Designing an antibody against the MGS-like domain of carbamoyl phosphate synthase

Our target was the MGS-like domain of the carbamoyl phosphate synthase large chain from Streptococcus pneumoniae serotype 4. The site combined a largely acidic loop, a helical stretch rich in basic residues, and a second, polar helical surface.

The target sequence was: LHLPTFGNVVFTIADDAKEEALNLARRFQNIGYGILATEGTAAFFASHGLQAQPVGKIGDDDKDIPSFVRKGRIQAIINTVGTKRTADEDGEQIRRSAIEHGVPLFTALDTANAMLKVLESRSFVTEAI

The starting antibody Fv was: VH: QVQLQESGPGLVKPSETLSLTCTVSGFSVNEHDLHWVRQAPGKGLEWLGVIDDDGGTEYNTPFTSRLTISVDTSKNQFSLKLSSVTAADTAVYYCARTYKRALGHWGQGTLVTVSS VL: EIVLTQSPDFQSVTPKEKVTITCRASQSVFKLLHWYQQKPDQSPKLLIKHISELESGIPSRFSGSGSGTDFTLTINSLEAEDAATYYCQQSDSRPLTFGQGTKLEIK

Computed backbone of the complex, before any changes:
Amino acid sequence: LHLPTFGNVVFTIADDAKEEALNLARRFQNIGYGILATEGTAAFFASHGLQAQPVGKIGDDDKDIPSFVRKGRIQAIINTVGTKRTADEDGEQIRRSAIEHGVPLFTALDTANAMLKVLESRSFVTEAI
Amino acid sequence: QVQLQESGPGLVKPSETLSLTCTVSGFSVNEHDLHWVRQAPGKGLEWLGVIDDDGGTEYNTPFTSRLTISVDTSKNQFSLKLSSVTAADTAVYYCARTYKRALGHWGQGTLVTVSS
Amino acid sequence: EIVLTQSPDFQSVTPKEKVTITCRASQSVFKLLHWYQQKPDQSPKLLIKHISELESGIPSRFSGSGSGTDFTLTINSLEAEDAATYYCQQSDSRPLTFGQGTKLEIK
């Protein structure tokens, strides 16, 4: 699993995980990533002082998440599903798009945090060169 | 007002290169994904390829060795070149622009006949 | 590589009757299924995007429905001007693909 040092990370986060995701988003931004988020997640981040670029899920524009993934604009996707067991067609398509294009997909914040710790170590080493 | 207009020769000899230009207005060629679609007489629609807003291209599988799509931002145009044509390439050629992932805007089409 | 199969290929219809055209995808295209109308000697015209979203200026007698792999275009009370060929098209995956078309004629 390899994640480039620069590029964009997309957050689409269920309400119950938004506070934890905020911490991750700040840390990704601190090591040089651009932060994209779906409307609800972006609004939450903005209300807590983190500016993220809003992005459409599916079919909202030519610049929706699957389109950015296909174009190589997204280096990782952090997507949590809420605790409710409901169908999530947009999430399903986003996940399929990530697999098809080899974009790392994190569906648990603990896993995303573990990867971020590795990246924070590499970013520190890269900067020292 | 969004407009697309195809132009180019209507007659091309076999084995030569078919070359078409789409002139657009109401938007810049580097703002949207831009597509070429063709339709052989009496047949259905066939997607040829796309040039994305960032200049990336993608071509339908049968055309990957013969098709080039390019953009000229200074003239607000994008172009199609299809090499080594045969009679099977006789068709009406359309340029089109995306709207919400659909092909929302189309040129009027231009008939290209491949014949000796 | 997604194949769209329309049914029927051809239909001759009495004015004011209801017309149903189906489109079946070889795999899920989610909501990225669109319908076009093409009258003789004209460019295709987008009628409906995202299964059921009617484009501006399209008469309300046109509607779309379906999900995933099975989609339907309905013309409720056909008018003479609706004589055309209708295509479904998916934009979920590249290459973009069209159905083979359904030609409607008026009796």
């Amino acid at each position: 699993l390899h994640l480039p040092t620069f590029g964009n990370v997309v957050f689409t986060i269920a309400d119950d995980a938004k506070e934890e995701a905020l911490n991750l988003a700040r840390r990704f931004q601190n090591i040089g990533y651009g932060i994209l988020a779906t409307e609800g997640t972006a609004a939450f981040f903005a209300s807590h002082g983190l500016q993220a670029q809003p992005v459409g899920k599916i079919g909202d524009d030519d610049k929706d998440i699957p389109s950015f993934v296909r174009k190589g604009r997204i280096q990782a996707i952090i997507n949590t599903v809420g605790t409710k067991r409901t169908a999530d067609e947009d999430g399903e398509q986003i996940r399929r798009s990530a697999i098809e294009h080899g974009v790392p997909l994190f569906t648990a914040l603990d896993t995303a945090n573990a990867m971020l710790k590795v990246l924070e170590s590499r970013s520190f080493v890269t900067e020292a060169i | 007002q969004v407009q697309l207009q195809e132009s180019g020769p209507g007659l091309v000899k076999p084995s030569e290169t078919l070359s078409l230009t789409c002139t657009v207005s109401g938007f810049s060629v580097n703002e949207h994904d831009l597509h070429w679609v063709r339709q052989a007489p009496g047949k259905g629609l066939e997607w040829l390829g796309v040039i994305d807003d960032d200049g990336g291209t993608e071509y339908n599988t049968p055309f990957t060795s013969r098709l080039t799509i390019s953009v000229d931002t200074s003239k607000n145009q994008f172009s199609l070149k299809l090499s080594s044509v045969t009679a099977a390439d006789t068709a009406v050629y359309y340029c089109a622009r995306t709207y919400k992932r659909a092909l929302g805007h189309w040129g009027q089409g231009t008939l290209v006949t491949v014949s000796s | 590589e997604i194949v769209l199969t329309q049914s029927p290929d051809f239909q001759s219809v009495t004015p004011k009757e209801k017309v149903t055209i189906t489109c079946r995808a070889s795999q899920s295209v989610f909501k990225l299924l669109h319908w076009y109308q093409q009258k003789p000697d004209q460019s295709p015209k987008l009628l409906i995007k995202h299964i059921s979203e009617l484009e501006s200026g399209i008469p309300s007698r046109f509607s779309g429905s379906g999900s995933g792999t099975d989609f339907t275009l309905t013309i409720n009370s056909l008018e003479a001007e609706d004589a055309a060929t209708y295509y479904c098209q998916q934009s979920d995956s590249r290459p973009l693909t069209f159905g083979q078309g359904t030609k409607l004629e008026i009796k």

Binder residues are marked HC or LC for heavy or light chain, and unmarked residues are the target's. Numbering is sequential along each chain. Every complex here was modeled, and every binding outcome was a prediction rather than a measurement. Each mutant was built on the best design so far, which we'll call the parent sequence.

1. For LC S28->L, the predicted change in binding was a large decrease. This CDR-L1 position hydrogen bonded to R96 through its backbone, and leucine kept that bond. The contacts did not explain why the larger, greasier side chain cost so much.

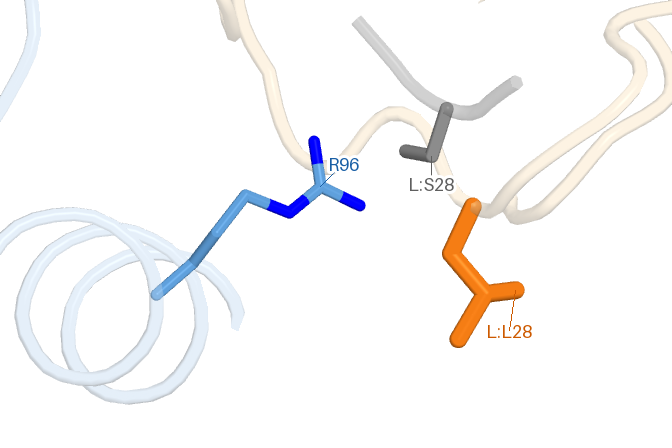
LC S28->L is shown near target R96, with the old side chain gray, the new one orange and target residues blue. Dashes in these pictures mark polar contacts in a single prediction; the text follows the consensus of the predictions, so the two can differ.

2. Introduced into this binder, HC D53->E + LC F30->E was a major setback for predicted binding. In CDR-H2, the aspartate had formed salt bridges with K63, K71 and R73, whereas the longer glutamate bridged only to K71. In CDR-L1, the phenylalanine had rested against E89, E92, Q93 and R96. Its replacement paired with R96 but brought negative charge beside E92. Either change could have been responsible.

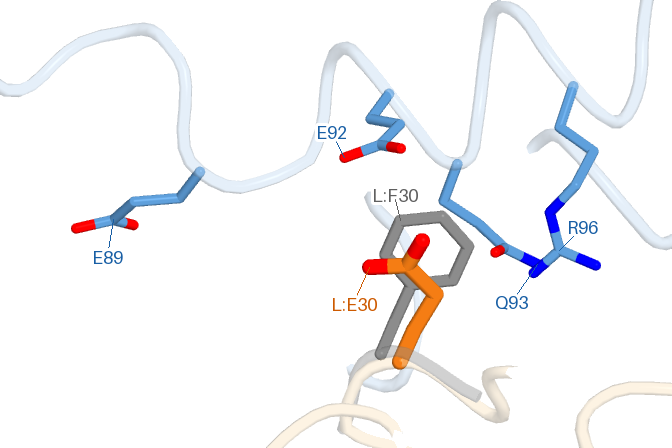
LC F30->E is shown with target E89, E92, Q93 and R96.

3. LC F30->T + LC L32->F was expected to make a looser binder than the parent sequence. Threonine hydrogen bonded to Q93 but no longer reached E89 or R96. The new phenylalanine kept leucine's contact with I58 and added G59 and Q93, so a nearby ring apparently did not substitute for the original arrangement.

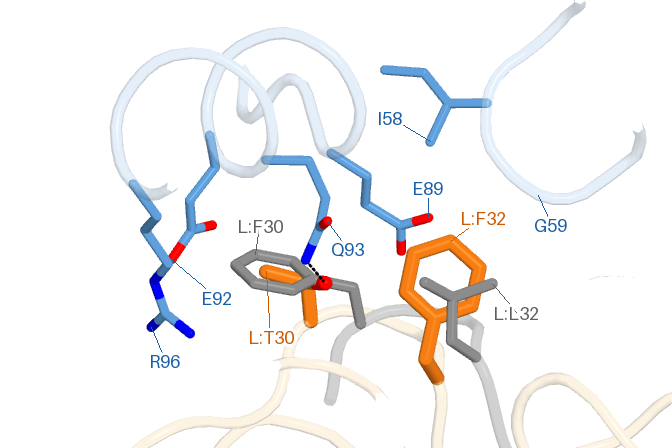
LC F30->T + LC L32->F is shown with target I58, G59, E89, E92, Q93 and R96.

4. For LC F30->M + LC H50->Y, the predicted outcome was a loss of affinity. Methionine covered less of the helix than phenylalanine, touching only E92 and Q93. In CDR-L2, tyrosine hydrogen bonded to the backbone of G59, where histidine had simply rested. Meanwhile, LC L32 left I58 and HC K100 lost its bond to the D60 backbone.

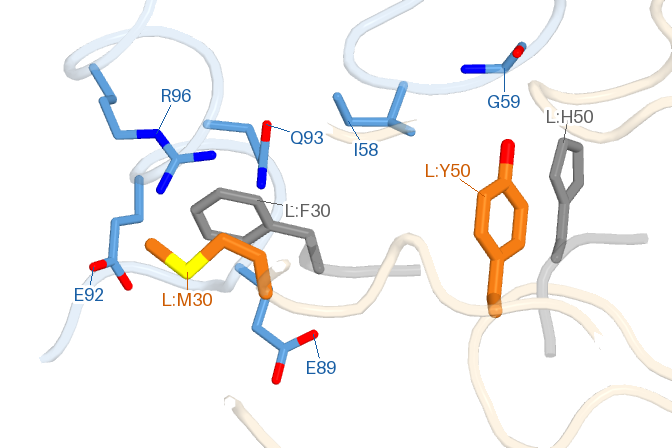
LC F30->M + LC H50->Y appears beside target I58, G59, E89, E92, Q93 and R96.

5. With HC Y99->K + HC K100->H, computed affinity diminished versus the parent sequence. In CDR-H3, tyrosine had only grazed D62, and the new lysine found no lasting partner. Histidine preserved the contacts with D60. The cost may have been indirect, since HC E31 lost its backbone bond to K63 and LC L32 came away from I58.

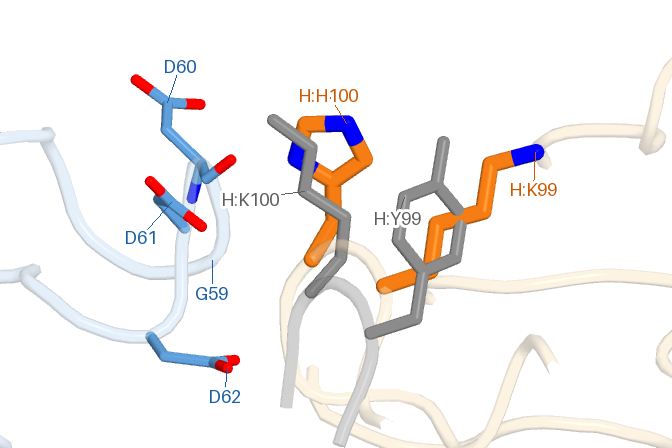
HC Y99->K + HC K100->H is shown along target G59, D60, D61 and D62.

6. Once HC D53->W + HC E58->Q was in place, the antibody was predicted to bind about as before. Tryptophan traded the aspartate's salt bridges for packing against K63, F68 and K71, while HC D52 and HC D54 picked up bridges to K71, perhaps compensating. Glutamine, like the glutamate, only brushed R70, and HC K100 let go of D60. Neither replacement was kept.

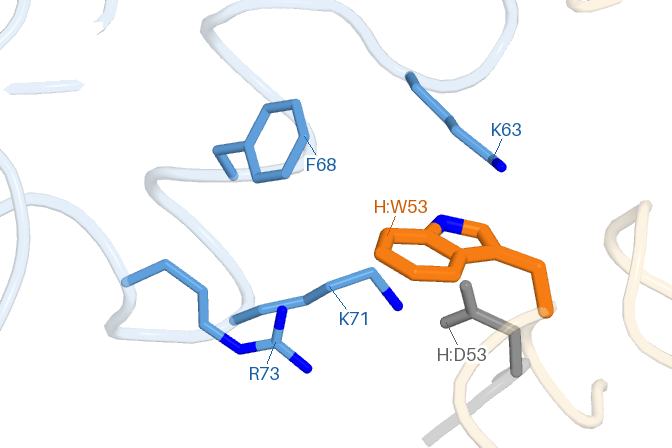
HC D53->W is shown among target K63, F68, K71 and R73.

7. For LC L32->K, the computed change in binding was a steep decrease. Leucine had lain against I58, a hydrophobic spot in a highly charged site. A charge probably suited that spot poorly, but this mutant could not be placed reliably on the target, so its contacts were unknown.

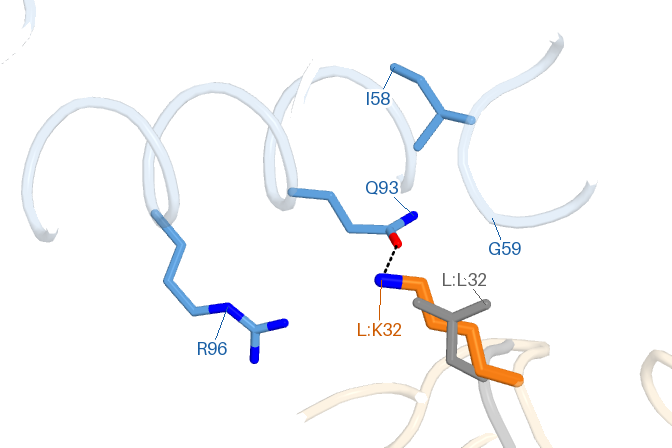
LC L32->K is shown with target I58, G59, Q93 and R96.

8. Introduced together, HC D33->Y + HC D54->V dealt predicted binding a severe setback. The first aspartate, in CDR-H1, had paired with R70 and K71, and the second with R73. Removing both plausibly spoiled the charge match with this basic patch, though no dependable bound structure emerged to show it.

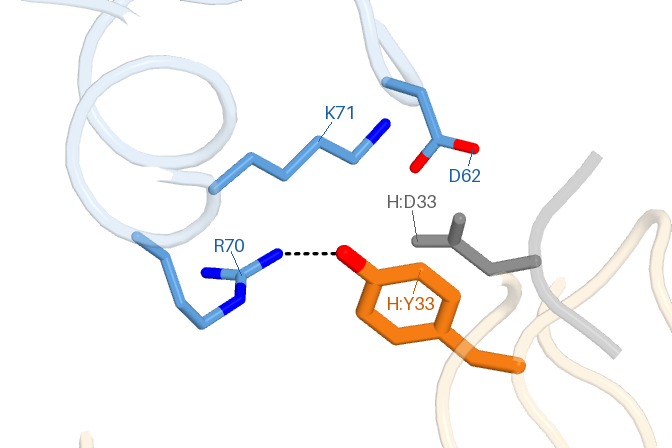
HC D33->Y appears beside target D62, R70 and K71.

9. HC D33->Q + HC T98->R was predicted to give a much looser binder than the parent sequence. Glutamine gave up the bridges to R70 and K71. Where threonine had leaned on D62, arginine formed a salt bridge and a hydrogen bond to its backbone, but also sat close to R70. Together, the replacements may have left the binder too positive opposite the basic patch.

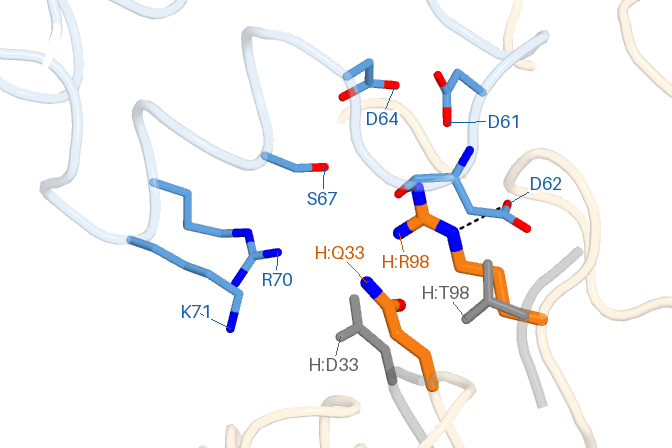
HC D33->Q + HC T98->R is shown with target D61, D62, D64, S67, R70 and K71.

10. For LC F30->Y, the predicted outcome was a gain of affinity. The ring stayed on Q93, exchanged its other helix contacts for I58, and gained a hydrogen bond to D90. Adding a hydroxyl while keeping the aromatic surface apparently outweighed the loss of heavy chain contacts with K63 and D60. This mutant became the parent sequence.

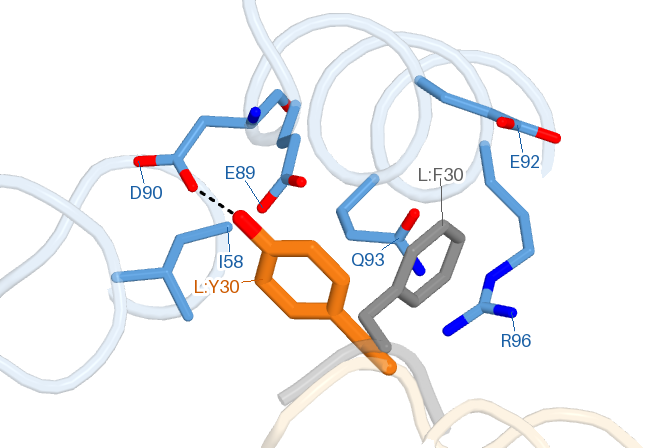
LC F30->Y is shown among target I58, E89, D90, E92, Q93 and R96.

11. With LC S28->H + LC D92->N, modeled affinity fell far below that of the new parent sequence. Histidine skimmed E89 where serine had skimmed R96. In CDR-L3, neutral asparagine hydrogen bonded to Q93 but surrendered the aspartate's salt bridge to R96. LC Y30 also lost I58 and D90, suggesting that the disturbance spread.

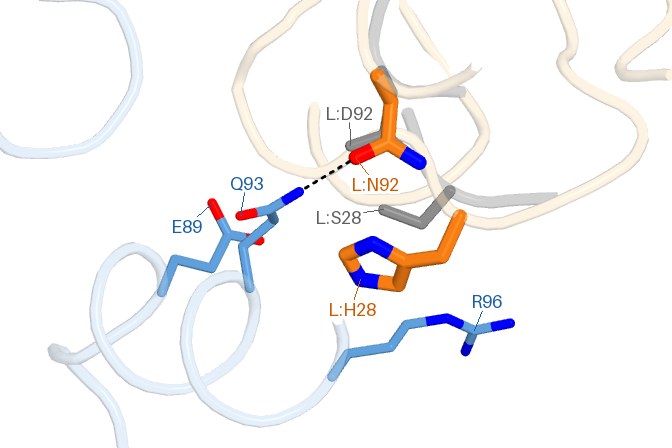
LC S28->H + LC D92->N is shown near target E89, Q93 and R96.

12. Once it carried HC D54->F + HC E58->S, the antibody was expected to bind more loosely. Phenylalanine lay against F68, K71 and R73 at the price of the R73 salt bridge. Serine lost the glutamate's faint contact with R70. That arginine also lost its bridge to HC D52 and now had HC R101 nearby, so poorer charge pairing was a plausible cause.

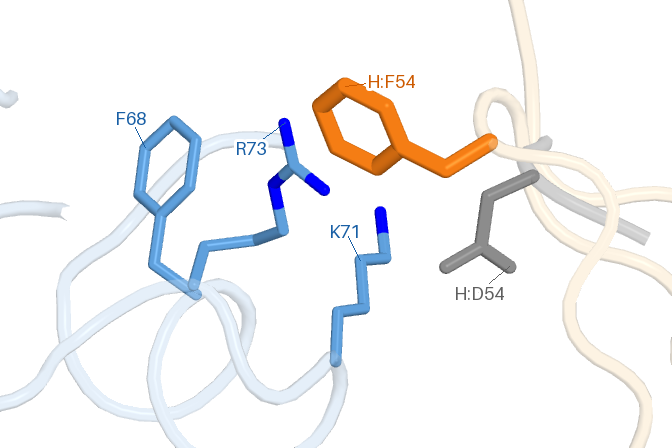
HC D54->F appears with target F68, K71 and R73.

13. For LC R94->S, the predicted change in binding was a sharp decrease. This CDR-L3 arginine had packed against R70 despite their like charges, and serine hardly reached it. The heavy chain's bridges also shifted: HC D52 moved from R70 to K71, HC D53 lost K71, and HC E58 gained R70. The long side chain's packing may have been worth more than the repulsion cost.

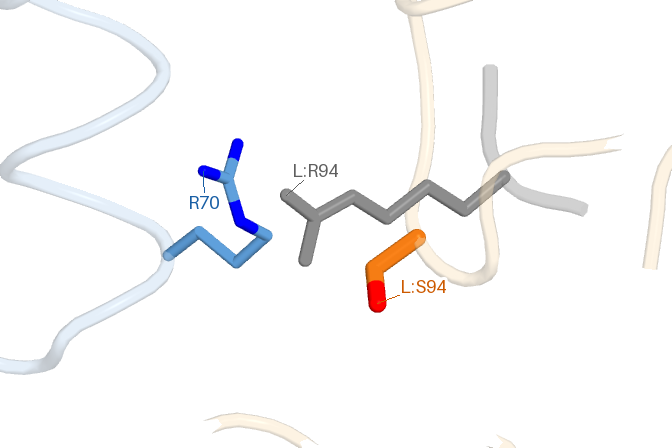
LC R94->S is shown beside target R70.

14. Introduced into the parent sequence, LC Y30->G + LC S93->T was a setback for computed binding. Glycine had no side chain to cover I58 and Q93 or bond to D90. Threonine in CDR-L3 merely swapped a glancing contact with R96 for one with E100. The missing ring seemed the likelier cause, although it was not tested alone and CDR-H3 also lost backbone bonds to D62.

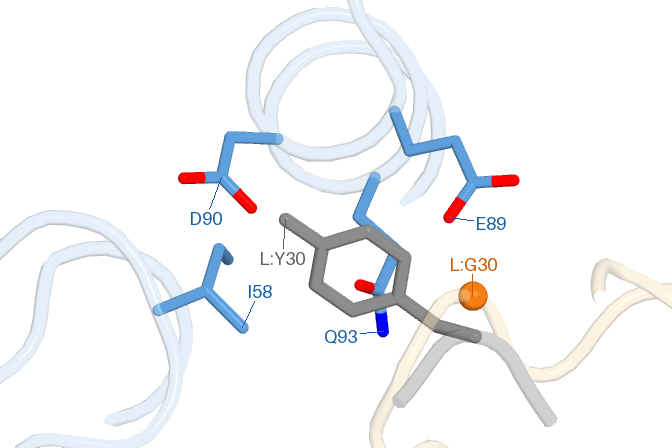
LC Y30->G is shown with target I58, E89, D90 and Q93.

15. HC R101->W made, by prediction, a far looser binder than the parent sequence. This CDR-H3 arginine had formed a salt bridge with D64 and a backbone bond to D62. Tryptophan spread over G59, D64, P66 and S67, hydrogen bonding to D64 and the D61 backbone. Broader contact apparently could not replace a positive charge against this acidic loop.

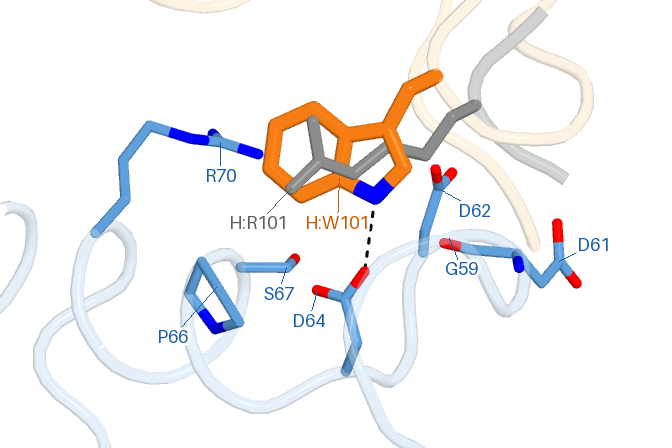
HC R101->W is shown among target G59, D61, D62, D64, P66, S67 and R70.

16. For HC D53->W + LC Y30->F, the predicted outcome was a gain of affinity. Tryptophan rested on K63 in place of the aspartate's bridges to K63 and K71. HC D52 and HC D54 again took up K71, while HC D33 released it and sat near the like-charged D62. The restored phenylalanine gave up I58 and D90 and lay along E92, Q93 and R96. Both replacements were kept.

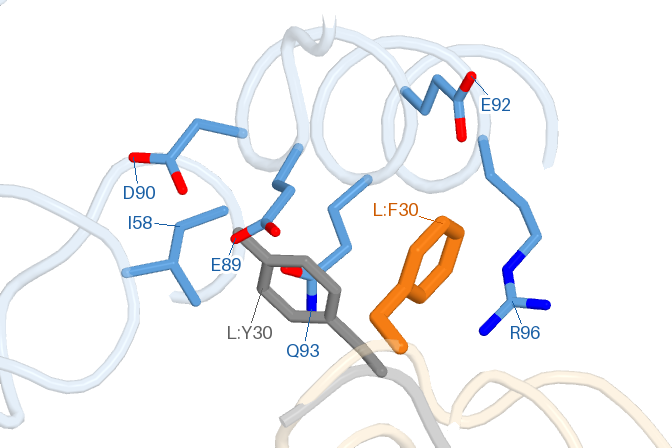
LC Y30->F appears with target I58, E89, D90, E92, Q93 and R96.

That last mutant was the best design overall, with this sequence: VH: QVQLQESGPGLVKPSETLSLTCTVSGFSVNEHDLHWVRQAPGKGLEWLGVIDWDGGTEYNTPFTSRLTISVDTSKNQFSLKLSSVTAADTAVYYCARTYKRALGHWGQGTLVTVSS VL: EIVLTQSPDFQSVTPKEKVTITCRASQSVFKLLHWYQQKPDQSPKLLIKHISELESGIPSRFSGSGSGTDFTLTINSLEAEDAATYYCQQSDSRPLTFGQGTKLEIK

Because LC position 30 had returned to phenylalanine, the design differed from the start only by HC D53->W. It was predicted to bind better than the start, and its interface was modeled with confidence. Recall that the same tryptophan had been neutral alongside HC E58->Q. That comparison suggested a contribution from HC E58, which bridged to R70 in the final complex.

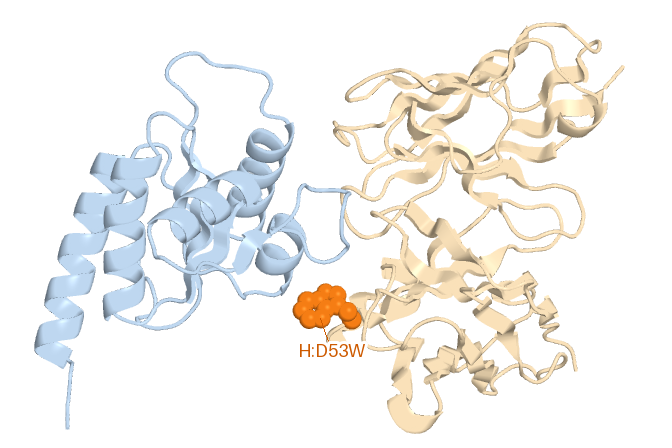
The whole final complex is shown with the target pale blue, the binder pale orange and the side chain from HC D53->W as orange spheres.

So what did this target want? The predictions favored acidic side chains at HC 52, 54 and 58, facing R70, K71 and R73, with tryptophan at HC 53 against K63. They favored arginine at HC 101 for D64, aspartate at LC 92 for R96, and arginine at LC 94 alongside R70. At LC 30 they favored an aromatic ring over Q93, either phenylalanine or tyrosine, though the alternatives were tried only in pairs.

They argued against lysine at LC 32, leucine at LC 28 and serine at LC 94. Both mutants that replaced HC D33 also fared badly, although each carried a second replacement. Above all, the predictions discouraged trading a salt bridge for bulk, except at HC 53, where neighboring acids took over the pairing with K71.